The target was regulatory protein RecX.

Target sequence: MEDHQLSKSLQSIGKSCFVKNFELFSDAAISDLDAMQFLMDDQGYEQTGARTRVREGRRIIESGRAKDALKIIADARLEDSTLADKAYRLSL

Starting nanobody (VHH), numbered sequentially rather than by an antibody scheme: QVQLVESGGGLVQPRGSLRLSCAASGFTISTATMSWYRQAPGKEREMVSTIIGFNGATNYSDSVKGRFTISRDNAKNTVYLHMNSLKPEDTAVYYCNAEDWRGDPWGQGTQVTVSS

Predicted complex (target, then binder):
């Protein structure tokens, strides 16, 4: 996955969504359908938005670019201090 | 449902060692991000160490680097904090925390007291 593809995928997911749901996206035992349902039920996403976020989030992880994505998010310094701290901790 | 139980705290002499345990139930630690935090009297809770679920990478606060080691035993669903070269400033309640999509539980804490 090239750098511009990574940036585009993060834009499609949203930086906050990627770091908040990192464990969900990285859990290979959870089907895409169940992950989508969790985003819809827990976080209020529409079906199409949830599908895109699961697909793109898992694509970043499966391509081996997770640490780079988390570093980008940590450097962006999200307004939510809990998510900003999480991004920093996960990027190490 | 999801639960963390810390154990292994106690009174220890300076330069001593202690091992804390954090047993998890209701979720599998291998995919979770597991952390130890501590809170000394009159101070804010601070991060001590984290082990990241997806790759097992570890990190440490500067105050404990080289002295503390976080590890996990996925078969026992348990995270450890090995504390060496203990100092009076390490005296605190130590808390285990998980970040998992099933929940983000905290343990009740375990007291570590390093005599001065």
């Amino acid at each position: 996955m090239e750098d511009h593809q990574l940036s585009k995928s993060l834009q499609s997911i949203g930086k906050s969504c990627f770091v908040k749901n990192f464990e969900l996206f990285s859990d290979a035992a959870i089907s895409d359908l169940d992950a989508m349902q969790f985003l819809m039920d827990d976080q209020g996403y529409e079906q199409t938005g949830a599908r895109t976020r699961v697909r793109e989030g898992r694509r970043i992880i499966e391509s081996g670019r997770a640490k780079d994505a988390l570093k980008i998010i940590a450097d962006a310094r999200l307004e939510d201090s809990t998510l900003a701290d999480k991004a920093y901790r996960l990027s190490l | 449902q999801v639960q963390l139980v810390e154990s292994g705290g106690g009174l220890v002499q300076p330069r001593g060692s202690l091992r804390l345990s954090c047993a998890a139930s209701g979720f599998t630690i291998s995919t979770a991000t597991m952390s130890w935090y501590r809170q000394a009297p009159g101070k804010e809770r601070e991060m001590v160490s984290t082990i990241i679920g997806f790759n097992g990478a570890t990190n440490y606060s500067d105050s404990v680097k080289g002295r503390f080691t976080i590890s996990r035993d996925n078969a026992k669903n348990t995270v450890y904090l090995h504390m060496n070269s203990l100092k009076p400033e390490d005296t605190a309640v130590y808390y285990c925390n998980a970040e998992d999509w099933r929940g983000d539980p905290w343990g009740q804490g375990t007291q570590v007291t390093v005599s001065s």

All structures and effects on binding here were computed, not measured, and reflect how a structure prediction model rated each interface.

The first variant combined F54M and N59D in the binder's CDR2, and it scored below the starting design. Originally, F54 rested against target F22 and A66, while N59 hydrogen-bonded to the backbone of target R89 and touched L92. The variant could not be placed reliably on RecX, so there were no new contacts to inspect and neither mutation could be singled out. The starting design remained the parent.

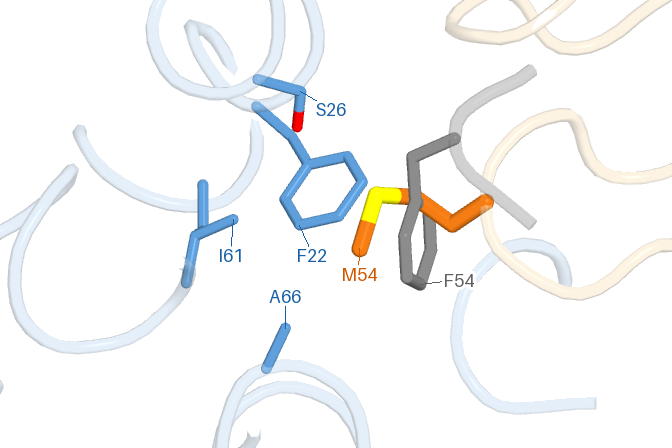
F54M near target F22, S26, I61 and A66, with the old side chain in gray, the new one in orange and target residues in blue. Each close-up shows one of several predicted models, with close polar atoms joined by dashes; the text follows the consensus of the predictions, so the two can differ.

S35N in CDR1 with G53A in CDR2 scored far above the parent. S35 had only grazed target R89, whereas the longer asparagine hydrogen-bonded to it, an amide oxygen being a natural partner for arginine. A53 put a methyl group against target E23, where glycine had made no lasting contact.

Elsewhere, binder Y37 gained a hydrogen bond to target D85, and binder M47 settled against target R89. Binder T33 traded its packing against target L90 for E23, while binder T31 and F54 let go of target D27 and F22, respectively. Better engagement around R89 was a plausible reason for the gain, though this variant did not separate the mutations. Both were carried forward.

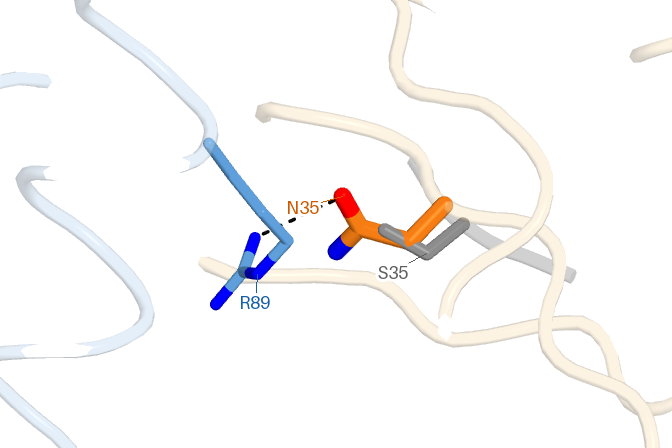
S35N beside target R89.

The CDR3 pair E99D and D100K scored above the parent. Like the glutamate before it, D99 formed a salt bridge with target R89 and lay against K86, though it also sat close to the negative charge of target E23. D100 had touched E23, whereas K100 had no consistent partner, and binder A53 lost its E23 contact too. Binder N35 gained packing against R89. Removing an acid from position 100 or tightening the fit around R89 may have helped, but neither mutation was tested alone. This variant became the parent.

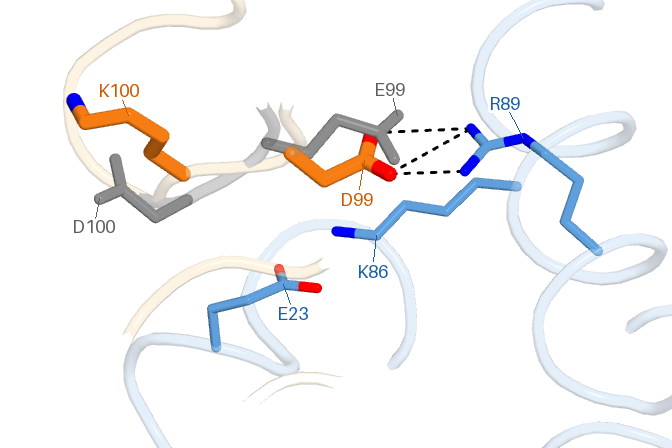
E99D and D100K with target E23, K86 and R89.

F54G scored about level with the parent. By this stage the binder's phenylalanine lay against target S26 and D27. Glycine gave up those contacts, while binder T31 picked up one with D27. The ring apparently contributed little on balance, which would make sense for a hydrophobic group on a polar patch. The mutation was not kept.

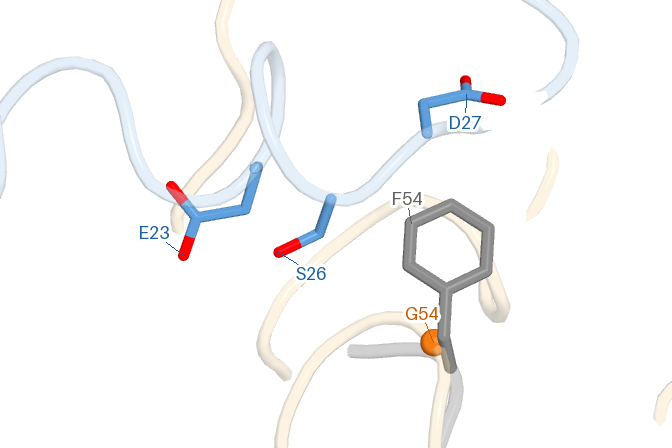
F54G near target E23, S26 and D27.

Combining T50V with D99P gave a variant that scored far below the parent. Binder T50 had lightly brushed target R89 and L90, and D99 had supplied the salt bridge to R89. No dependable binding mode emerged for the variant. Proline removes the charge and constrains the backbone, while valine replaces threonine's hydroxyl with a methyl, so either could have been responsible.

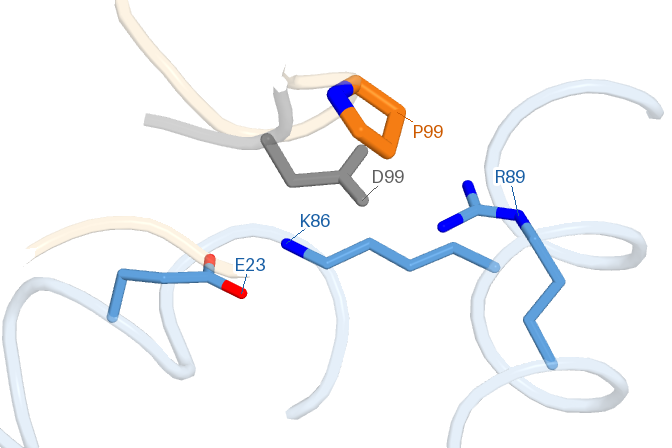
D99P overlaid on the parent's pose, with target E23, K86 and R89.

On its own, T50G scored far below the parent. The model could not settle on a complex, and the threonine's faint contacts with target R89 and L90 hardly explained so large a drop. One possibility is that T50 supported the binder's own strand and neighboring side chains, which a flexible glycine would do poorly.

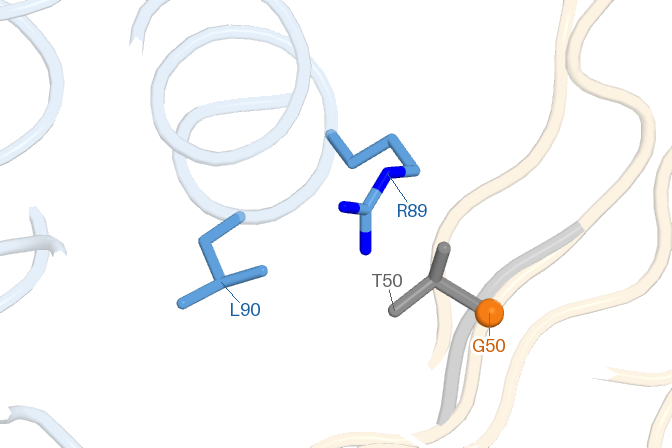
T50G superimposed on the parent's pose, beside target R89 and L90.

With F54D, the design scored far below the parent. Where the ring had rested on target S26 and D27, aspartate only skimmed S26 and I61. Binder T31 gained a contact with target D27, but binder Y37 lost its hydrogen bond to target D85. Since glycine had been tolerated, losing the ring was an unlikely cause. More probably, a negative charge was unwelcome near target E23 and D27.

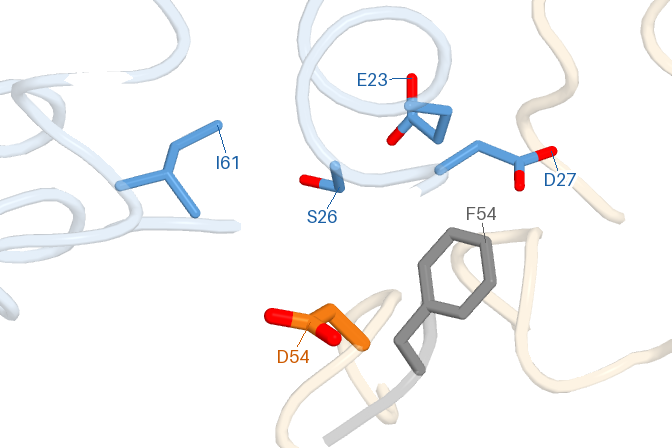
F54D among target E23, S26, D27 and I61.

F54Y together with N59D scored far below the parent. The binder shifted, with Y54 lying against target F22, A66, K67 and L70 and hydrogen-bonding to the backbone of L90. D59 still touched target L92 but lacked the hydrogen bonds that N59 had made to the R89 and L90 backbone. Unlike asparagine, a charged aspartate side chain cannot donate to a backbone carbonyl.

Binder W101 and R102 gained contacts with target E23 and F38, respectively. However, the hydrogen bonds from binder T33 to target E23 and from binder Y37 to target D85 disappeared, as did binder N35's packing against R89. The new contacts apparently did not make up for the disrupted polar network.

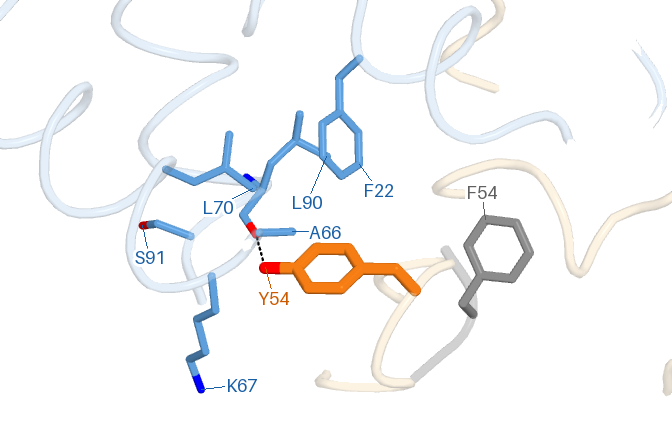
F54Y with the parent laid onto the new pose, showing target F22, A66, K67, L70 and L90.

The variant carrying A32D and W101S scored far below the parent. Binder W101 had nestled against target L24, I30 and F38, a hydrophobic patch that serine is too small and polar to cover. A32 had just reached target E23, so an aspartate there risked charge repulsion. Both were reasonable suspects, but there was no trustworthy complex to help choose between them.

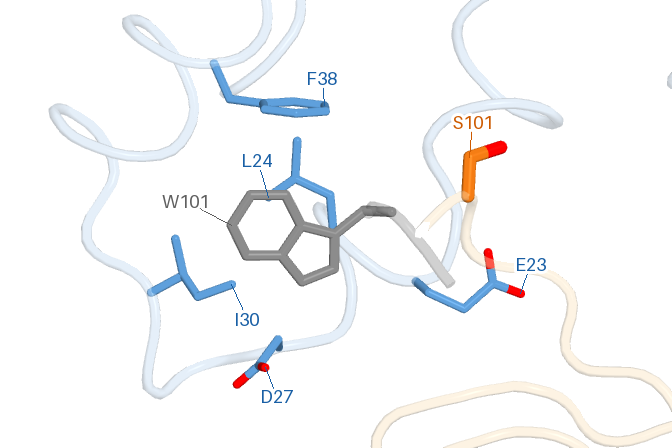
W101S placed on the parent's pose, with target E23, L24, D27, I30 and F38.

The single mutation N59E scored far below the parent. The asparagine had hydrogen-bonded to the backbone of target R89 and L90 and leaned on L92, and with glutamate the binder's placement became uncertain. A longer, charged side chain with no hydrogen to donate probably could not serve that stretch of backbone. The missing donor would also fit both earlier variants containing N59D.

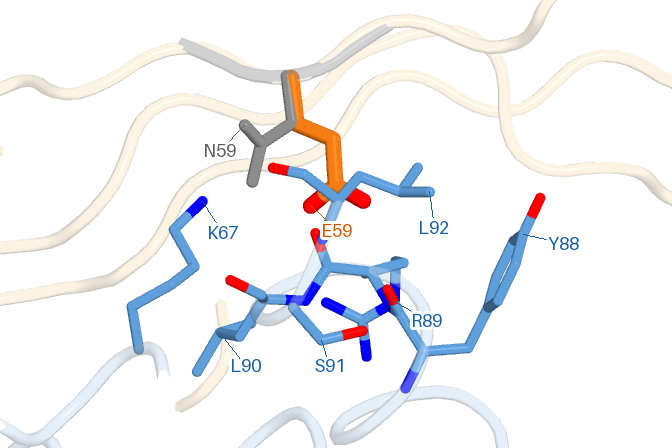
N59E overlaid on the parent's pose, near target K67 and Y88 through L92.

Next came D99W with R102Q, which scored far below the parent. W99 lay across target K86, R89 and L90 but could not replace the aspartate's salt bridge. Q102, like the arginine, made only glancing contact with target F38. The binder moved, bringing its F54 onto target F22 while losing the T33 hydrogen bond to target E23, the M47 contact with target L92 and the I52 contact with target F22. Swapping a small acid for a bulky ring looked like the main problem, although R102Q could not be cleared.

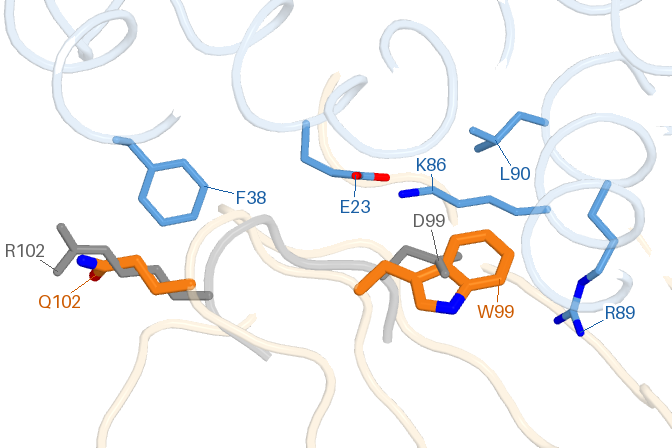
D99W and R102Q with target E23, F38, K86, R89 and L90.

N35S, a return to the starting residue, scored far below the parent. N35 had both hydrogen-bonded to and pressed against target R89, and with serine no convincing complex was predicted. This isolated one half of the earlier S35N and G53A pair and showed that the asparagine mattered in this parent. Serine was presumably too short to engage the arginine well.

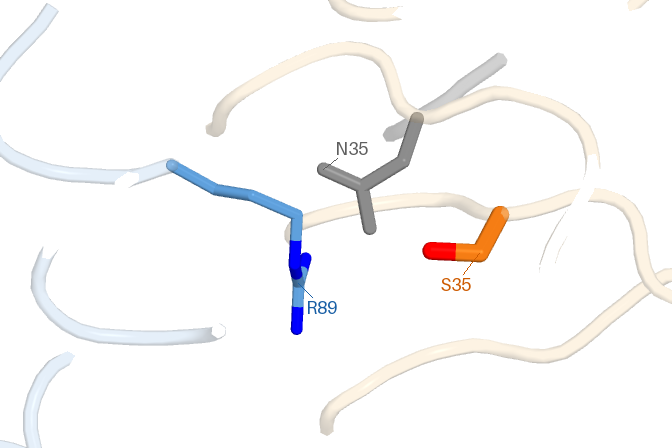
N35S next to target R89.

In CDR1, A32G plus T33R scored far below the parent. Binder T33 had sat against target E23 and hydrogen-bonded to it, while A32 had scarcely touched it. An arginine facing a glutamate might look attractive, yet the variant had no well-defined pose. The long side chain may not have fitted, or may have been repelled by target K86 and R89. The glycine could also have loosened the loop.

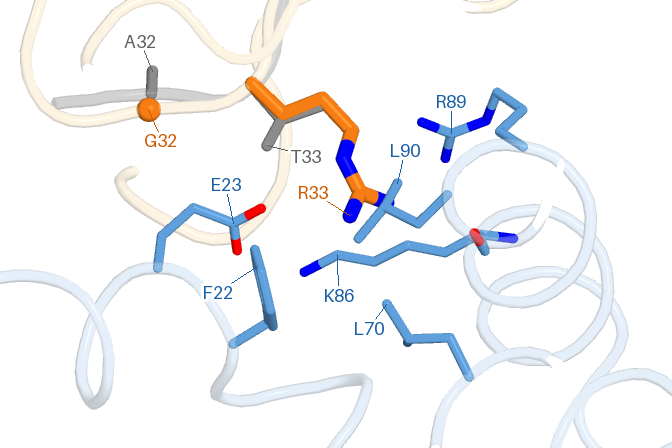
T33R and A32G on the parent's pose, with target F22, E23, L70, K86, R89 and L90.

F54Q scored above the parent. Glutamine kept the contact with target S26 and dropped the one with D27, with nothing else changing, so the contacts alone did not explain the gain. A neutral, polar side chain may simply have suited this polar edge better than a ring. That reading also fitted the tolerance of glycine and the penalty for aspartate. Q54 was carried into the new parent.

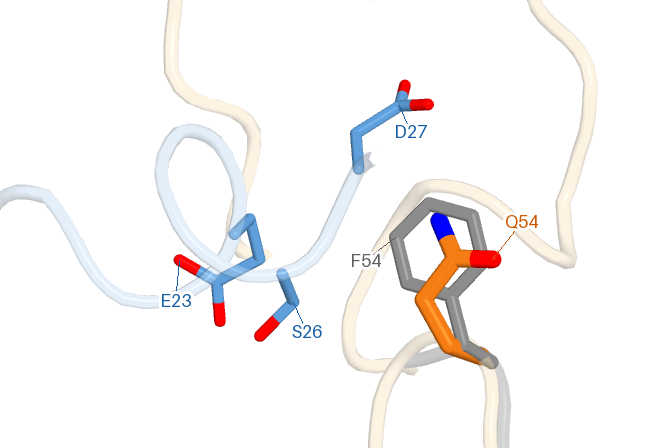
F54Q beside target E23, S26 and D27.

Introducing A32P produced a variant that scored far below the parent. The alanine had made only marginal contact with target E23, yet the proline variant could not be positioned with any certainty. The likelier cause lay within the binder, where proline's rigid backbone and missing amide hydrogen could have distorted CDR1 right next to T33.

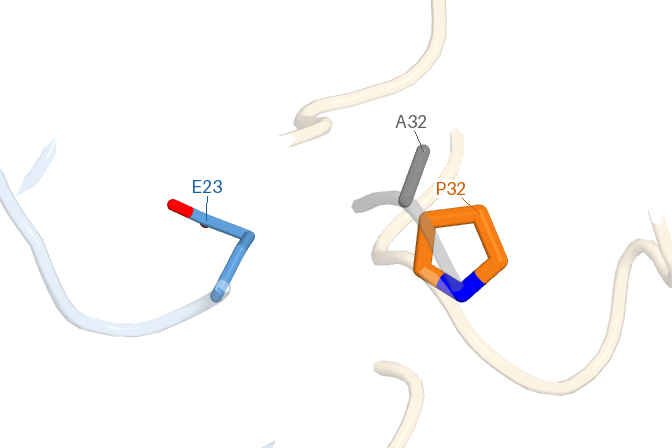
A32P near target E23.

Q54E and D99Y together scored far below the parent. Q54 had touched target S26, and D99 had paired with target R89 while resting on K86. The variant gave no reliable pose, but both mutations echoed earlier ones. Glutamate put an acid back at position 54, and tyrosine, like tryptophan, replaced the salt-bridging acid at 99 with a large ring. Their shares of the loss could not be separated.

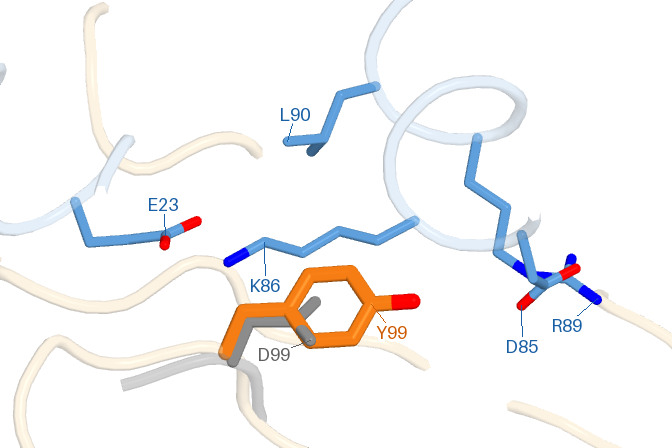
D99Y with target E23, D85, K86, R89 and L90.

The pairing of N35L and N59S scored far below the parent. Both binder asparagines had hydrogen-bonded to the target, N35 to R89 and N59 to the backbone of R89 and L90, and without them the model found no clear arrangement. Leucine is close to asparagine in size, but its side chain cannot hydrogen-bond. Serine can, but may have lacked the reach.

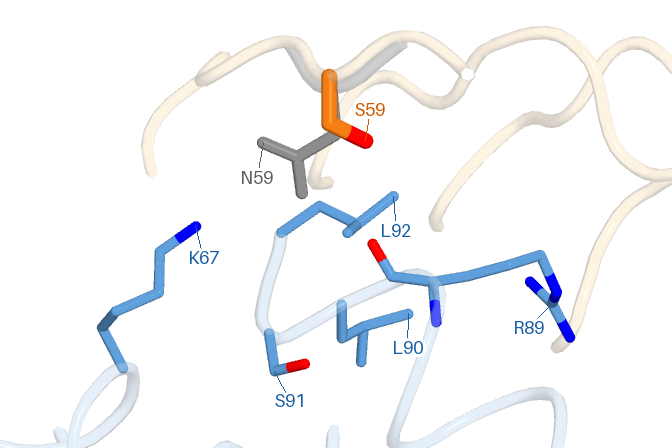
N59S superimposed on the parent's pose, near target K67 and R89 through L92.

I52H in CDR2 scored far below the parent. The isoleucine had been tucked against target F22 and L90, both hydrophobic, and the histidine variant had no credible docked position. A flat, polar imidazole was probably a poor substitute for a branched aliphatic side chain at that spot.

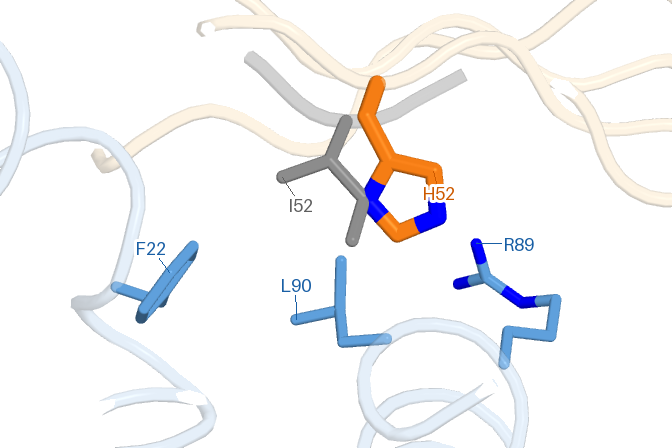
I52H beside target F22, R89 and L90.

A variant with N35K and T50S scored far below the parent. Its pose was unresolved, leaving only the old contacts as a guide. Lysine put a positive charge where N35 had hydrogen-bonded to target R89, which suggested repulsion. Serine trimmed a residue that had only brushed target R89 and L90, but given the T50G result, it could have contributed too.

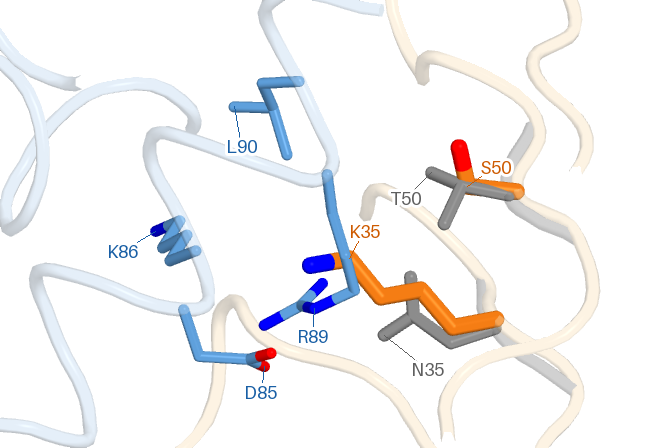
N35K and T50S laid onto the parent's pose, with target D85, K86, R89 and L90.

The best design overall carried S35N, G53A, F54Q, E99D and D100K. It scored far above the starting nanobody, and its interface was predicted with confidence.

Final sequence: QVQLVESGGGLVQPRGSLRLSCAASGFTISTATMNWYRQAPGKEREMVSTIIAQNGATNYSDSVKGRFTISRDNAKNTVYLHMNSLKPEDTAVYYCNADKWRGDPWGQGTQVTVSS

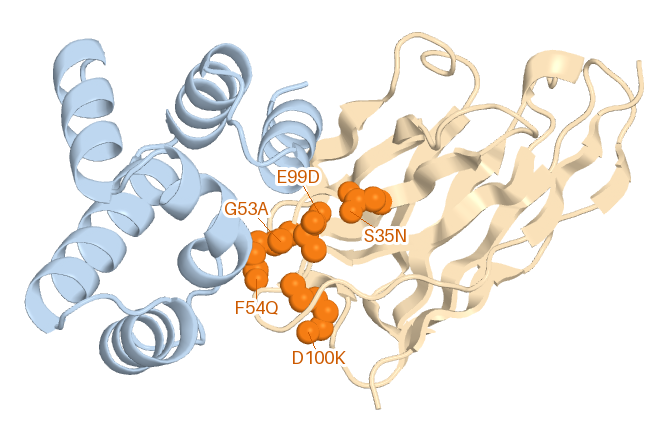
The whole final complex, with RecX in pale blue, the binder in pale orange and side chains that differ from the start as orange spheres.

The predictions favored a binder that surrounded target R89 with complementary side chains. That meant an asparagine at binder position 35 to hydrogen-bond to it, a compact acid at 99 for the salt bridge, and an asparagine at 59 for the R89 and L90 backbone. The binder's framework also took part, with Y37 hydrogen-bonding to target D85 and R89, and M47 lying against target R89 and L92, although neither was mutated.

Around that center, the favored design matched hydrophobic groups to hydrophobic patches, with binder I52 on target F22 and L90, and binder W101 on target L24, I30 and F38. Polar spots took neutral polar residues, with binder T33 at target E23 and binder Q54 at target S26. The evidence was most direct for N35, I52, Q54 and N59, since T33, D99 and W101 were only changed alongside other residues.

The predictions argued against acids at binder positions 54 and 59, histidine at 52, serine at 35, glycine at 50 and proline at 32, even though the last two positions hardly touched RecX. With the less certain support of paired mutations, they also favored keeping rings out of 99, arginine out of 33, and leucine or lysine out of 35, while leaving a large hydrophobic side chain at 101.